Fitting a nanobody to a mycobacterial synthase surface

How do you grip a surface where charged side chains, nonpolar patches and backbone groups sit side by side? Covering nonpolar atoms usually helps, but any polar group buried along the way needs a partner to replace its water. That is the problem on 2-succinyl-6-hydroxy-2,4-cyclohexadiene-1-carboxylate synthase from Mycobacteriales. All structures and outcomes here are model predictions, and none comes from an experiment.

Target: MTGQKPPLVLLHPFTSSGRIWDELVPLLSDHHTVYAPTGTGHRGGRTPQRRPVTTADLYDDAERWLDENNLDRPNLVGNSGGAGAAIELARRGRASSVCAISPAGFWSTSDGSAARVIRLVRLGGRVFRVMAPVAPLLLRTPLGRRLALRNFVCHGERLRPERAYALFFEDPLGCTIMNEVEPDEIQPLDPLPCPITLAWAQHARFVPAEPYGRIARDRLPGANWVDLPGTGHNAFIDAPQLVAKVILATTGAAS

Starting nanobody: QVQLVESGGGLVQAGDSLTLSCAASGRTFSIYSMGWFRQHPGKEREFVASILVSSGTTYYADSVKGRFTISRDDVKNMVYLQMNSLKPEDTAVYYCAAINAVYSGGDANPYNYWGQGTQVTVSS

Predicted starting complex, target first:
């Protein structure tokens, strides 16, 4: 751990925490100083300064976190809501590159598509809260993990039971802002302020490539597009080596 | 908020072993990546070792690799630094530090919480 490697910040999806990136970090740390902070209002993150918390507040807090860590223009990775934050930070001039994994926000707030996504997230949260007492039993078997987690990952059977519980029950249950943050719409960004890769999971059930990938390419026309075959919404859990390769190509550190 | 208290420092001879402990209080320990830093007289704090929050991946400074081992016990809210084959150059104040993130680097600045330090003195 010597010398200064270019910084790389991993921004977790809404309701998660920085630990969702654990499998990916060792694959990146030879090339980058890796940070995976936990966002405001999430389990292990900072307490919000004001309520209700907006998406804009989360973006401002992410930028403040960069300032506090003396990170001017790090390389950014984000998944879902975290990808939306990464793109917004790039818009603010705070990124050297962005790898956006199945980004949330390429919708319209006026046509009801954003509302549908937030209703699904909130309903899922209620279901998970009801199921949490029995979830350890459901997650004991590989088949139980595969079925219970199928909306998030293709290969839930590969996670240890305790990690599956930590990521998909403990973290969302500890998210104090789940019911108050409204979806934001990612605005057009052209020309791009830095290299941006749109990396879309084949089986992104919450934010499928059609129509949202098409909208993303329309709003960010200079961005590189990469398909992530065999992966669910949290693609870096299903295929960490594939995702690491795409990230390193984006940052320019691919050897 | 987490409060960190180091213990286990002292005076030892070159070649000896010593185990430092860091007790955490306040918040659940399991949300923090943990590190050990040391400060030689008149110098800035330098990285010694770290252990990530959930994977348990460890990182070491080149000067201690193979001699020092970091470990954590999330049930007892403890992090340990096993120091073997100590040298006079290891003489320093040792600090336990925590960050509520995954962090693979060796810089002190990102760490949010620090202990008061424990002195390790290795005589020749």

Numbering runs sequentially along each chain, not by an antibody scheme. Mutations are always in the binder. Initially, its CDR1 touches target G44, CDR2 meets target R19, D22, S29 and R163, and CDR3 lies along the target's T33–A36 stretch.

1. G105Q gives a large loss in predicted affinity. This CDR3 glycine only grazes target T33, and with glutamine there is no reliable pose to inspect. The loop may need glycine's small size or backbone freedom.

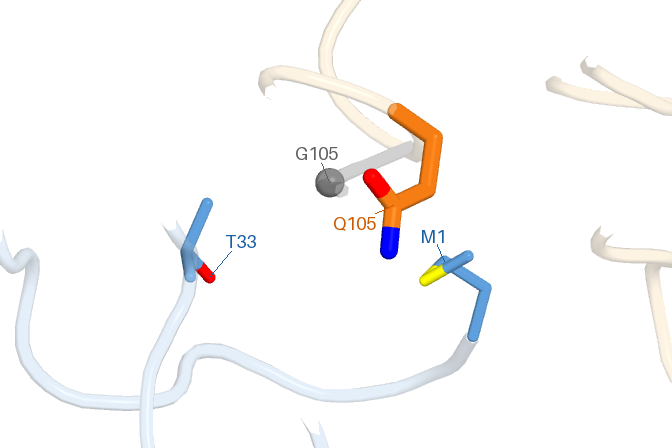
G105Q laid onto the earlier pose near target M1 and T33, with the old side chain gray, the new one orange and target residues blue. The close-ups each come from a single predicted structure, whose polar contacts are dashed; the text follows the consensus of the predictions, so the two can differ.

2. The I31T candidate is predicted to bind about as well as the starting design, which stays. Either residue at this CDR1 position rests against target G44, and binder L52 picks up target V25. The G44 contact apparently doesn't require a fully nonpolar side chain.

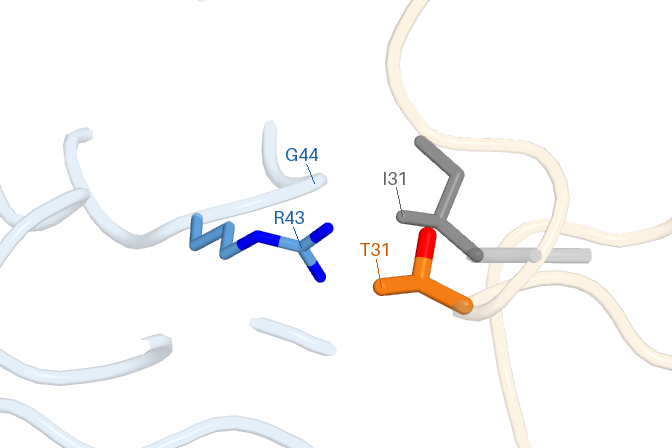
I31T beside target R43 and G44.

3. Expect G105R to make binding much weaker. Glycine's faint touch on target T33 again gives way to an uncertain pose. Since neutral glutamine fares badly too, losing glycine is a likelier cause than adding charge.

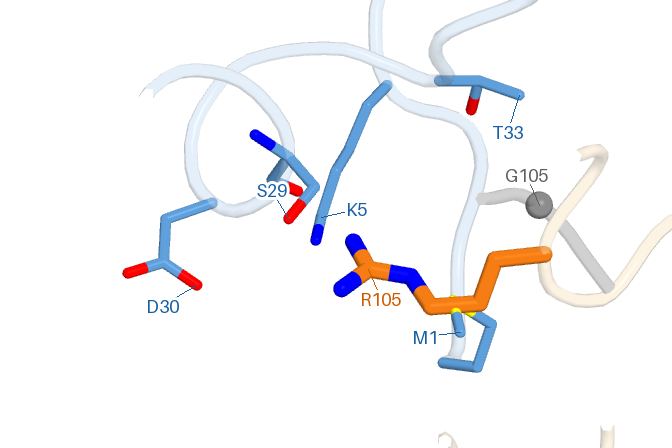
G105R laid onto the earlier pose near target K5, S29, D30 and T33.

4. S104L likely makes a far looser binder than the running best. In CDR3, S104 hydrogen-bonds to the backbone of target V34 through both its main chain and its hydroxyl. Leucine cannot supply that side-chain bond, which may be why the candidate has no convincing pose.

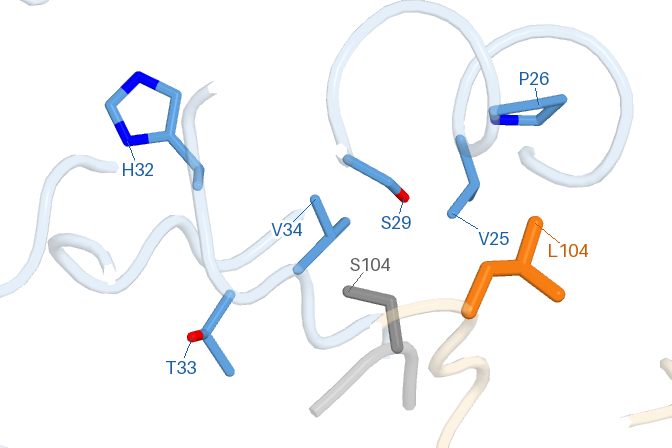
S104L among target V25, S29, H32, T33 and V34.

5. With A101V and A108E together, the candidate is a much weaker binder in the prediction. Both sit in CDR3, where A101 brushes target A36 and P37 and A108 has no stable contact. The new pose is unreliable, and this pair alone cannot tell us which mutation is responsible.

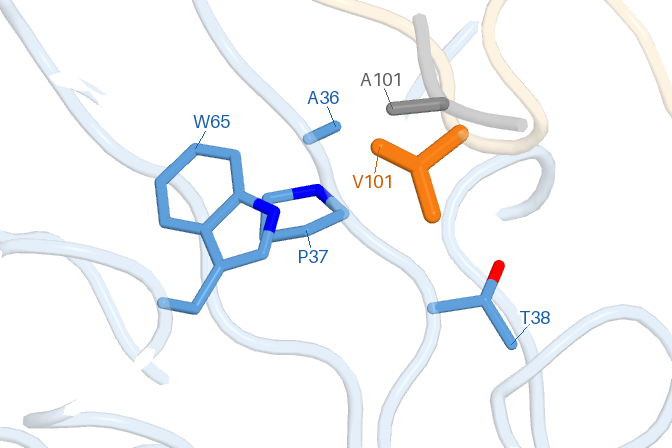
A101V laid onto the earlier pose near target A36, P37, T38 and W65.

6. A101V alone brings a gain in predicted affinity and becomes the running best. Where alanine hardly reached, valine packs against target Y35, A36, P37 and W65, seemingly filling a hydrophobic hollow. CDR1 also shifts: binder F29, S30 and Y32 gain contacts with target R43, G44 and R19, respectively. Binder I31 and N100 let go of target G44, and binder P110 of target Y35. This implicates A108E in the previous loss, at least alongside valine, though the contacts don't say why.

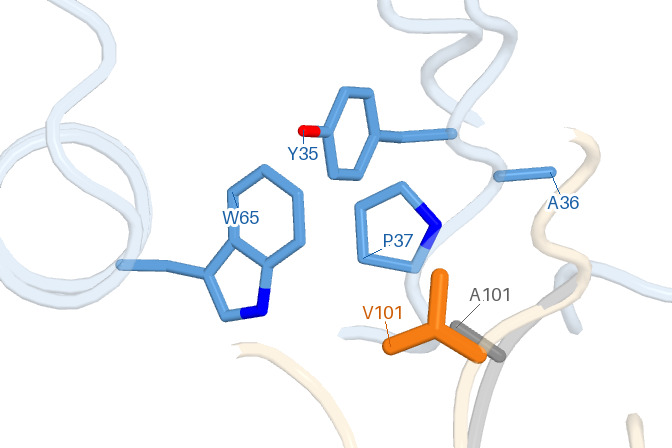
A101V against target Y35, A36, P37 and W65.

7. The F29S candidate is dropped, with far worse predicted binding. This CDR1 phenylalanine lies against target R43 and G44 and makes a backbone hydrogen bond to R43. Serine leaves no trustworthy pose, suggesting that the ring's broad surface helps seat the loop.

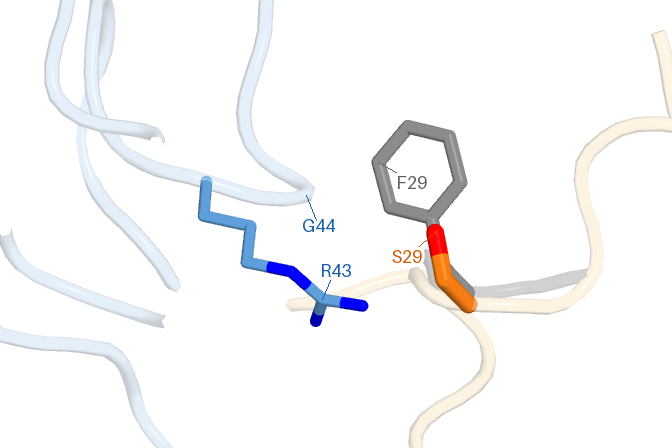
F29S laid onto the earlier pose beside target R43 and G44.

8. S104L, now on the V101 background, is again expected to weaken binding sharply. Serine here packs against target V34 as well as bonding to its backbone, while leucine yields no dependable pose. Better packing at binder position 101 apparently cannot make up for the missing polar group.

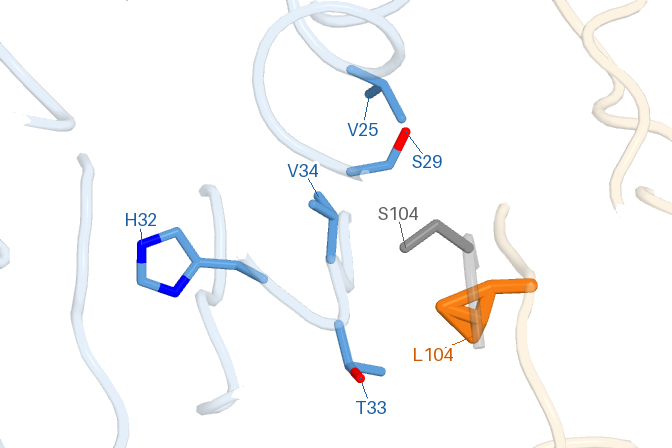
S104L laid onto the earlier pose near target V25, S29, H32, T33 and V34.

9. T57I likely makes a much tighter binder, and it is carried forward. In CDR2, threonine just skims target P26, whereas isoleucine packs against it, a natural match for proline's nonpolar ring. Binder L52 and S55 gain contacts with target D22, and binder V102 with target R19. Hydrogen bonds from binder S54 to target D22 and binder Y59 to target S29 are lost, so the benefit may come from the whole loop resettling.

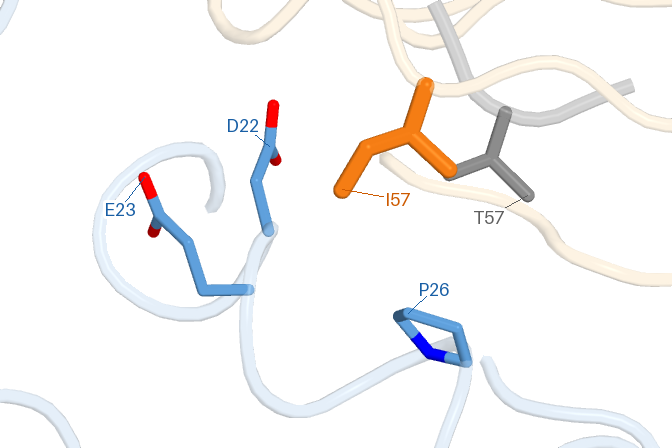
T57I near target D22, E23 and P26.

10. With S104N and P110V, the candidate is a stronger predicted binder and takes over as the running best. N104 keeps serine's bonds to target V34, adds hydrogen bonds to target S29 and the H32 backbone, and packs on target V25 and T33. Also in CDR3, V110 settles against target Y35, which proline was scarcely touching. Binder Y32 gains packing on target S17, while binder L52 leaves target V25.

Neither mutation is tested alone, so the credit can't be divided. Still, asparagine is close to leucine in size, which suggests that leucine's trouble at 104 is its lack of hydrogen-bonding groups.

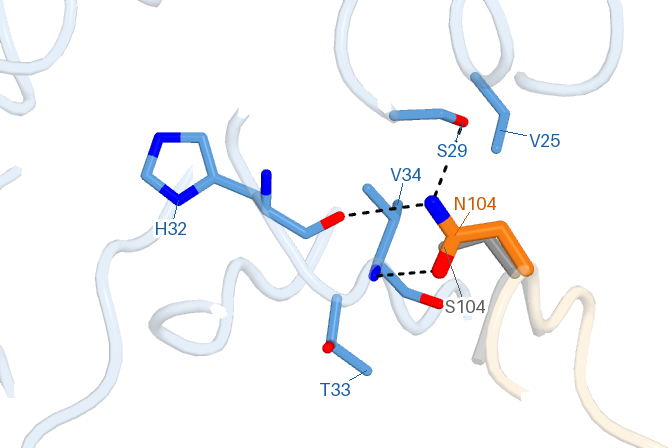
S104N among target V25, S29, H32, T33 and V34.

11. L52M causes a large drop in predicted affinity. Leucine in CDR2 packs on target D22, and methionine keeps that contact while adding target V25. The contacts don't explain the loss, though methionine's flexibility could carry a cost.

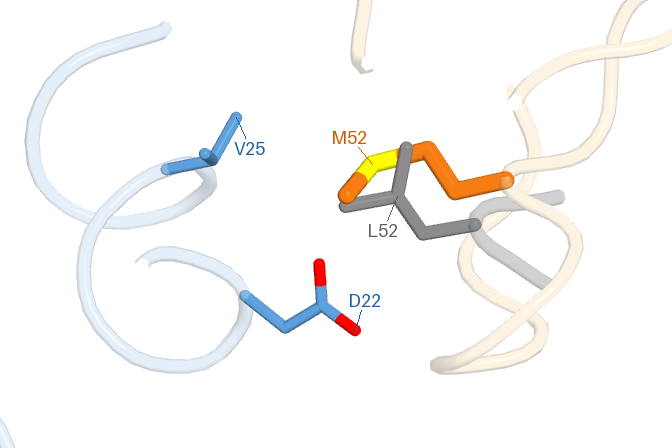
L52M beside target D22 and V25.

12. The V101G candidate is modelled to bind far worse and is discarded. Valine's packing on target Y35, A36, P37 and W65 shrinks to glancing contact with A36, P37 and T38. Binder N100 gains hydrogen bonds to target T38 and G44, and binder R72 moves away from the like charge of target R160, but these don't compensate. The order of valine over alanine, with glycine poor, fits a hollow that needs filling.

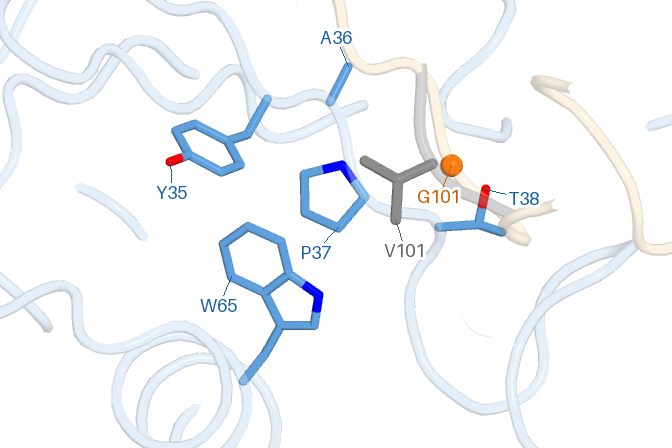
V101G near target Y35, A36, P37, T38 and W65.

13. Expect F29W to leave binding essentially unchanged, so F29 stays. Tryptophan preserves the packing on target R43 and G44 and the backbone bond to R43, while binder N100 gains a bond to the G44 backbone. Taken with serine's result, this suggests a large ring is useful but further area adds little.

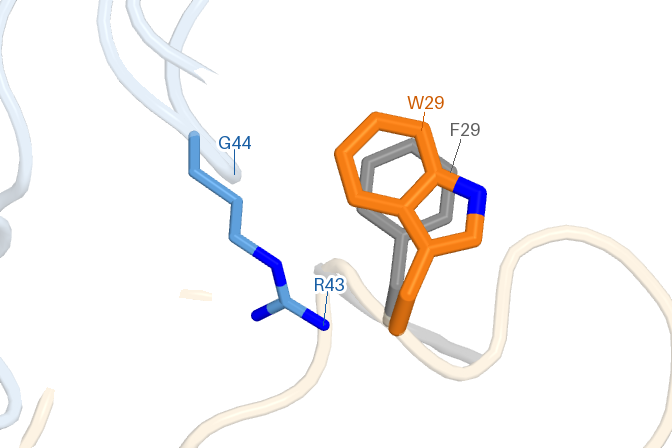
F29W beside target R43 and G44.

14. S54R likely loosens binding considerably. This CDR2 serine packs on target R19 and hydrogen-bonds to target R163 and, through its backbone, R160. Arginine instead puts a positive charge near R19 and R163, making repulsion a plausible cause. Binder L52 and S55 also lose contacts with target D22, as does binder F29 with target G44.

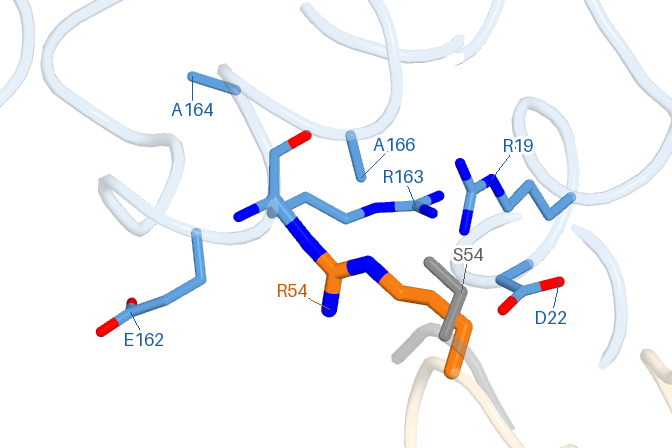
S54R near target R19, D22, E162 and R163.

15. With V102I, the candidate is a far weaker predicted binder. Isoleucine retains this CDR3 valine's packing on target R19 and A36 and its backbone bond to A36. It also reaches target V25, and binder S54 regains its bond to target D22. However, binder F29 loses its bond to target R43, and binder Y32 loses target S17 altogether. The extra carbon may nudge CDR1 out of place.

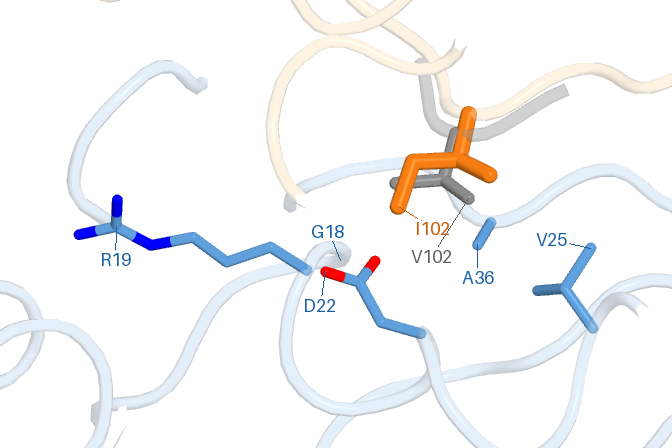
V102I among target G18, R19, D22, V25 and A36.

The best design overall is candidate 10, carrying T57I, A101V, S104N and P110V. It has a confidently modelled interface and is predicted to bind far better than the start.

Final sequence: QVQLVESGGGLVQAGDSLTLSCAASGRTFSIYSMGWFRQHPGKEREFVASILVSSGITYYADSVKGRFTISRDDVKNMVYLQMNSLKPEDTAVYYCAAINVVYNGGDANVYNYWGQGTQVTVSS

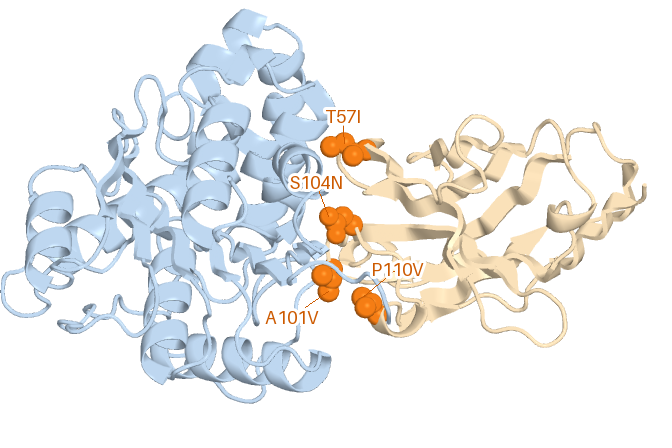
The final complex, with the target pale blue, the binder pale orange and side chains that differ from the start as orange spheres.

For this target, the predictions favor nonpolar packing at two places: binder V101 against target Y35, A36, P37 and W65, and binder I57 on target P26. Binder V102 and N104 pair with the backbone of target A36 and V34, and position 104 appears to need a hydrogen-bonding side chain. Binder Y103 and V110 cover target Y35. The predictions also favor an aromatic at binder 29 against target R43 and G44, and a small polar residue at binder 54 among the target's arginines.

In the binder, they argue against replacing G105 with long side chains, shrinking positions 29 or 101, putting leucine at 104 or adding positive charge at 54, and probably against glutamate at 108. Even conservative swaps need care: L52M and V102I each add a contact with target V25, yet both are predicted to bind far worse.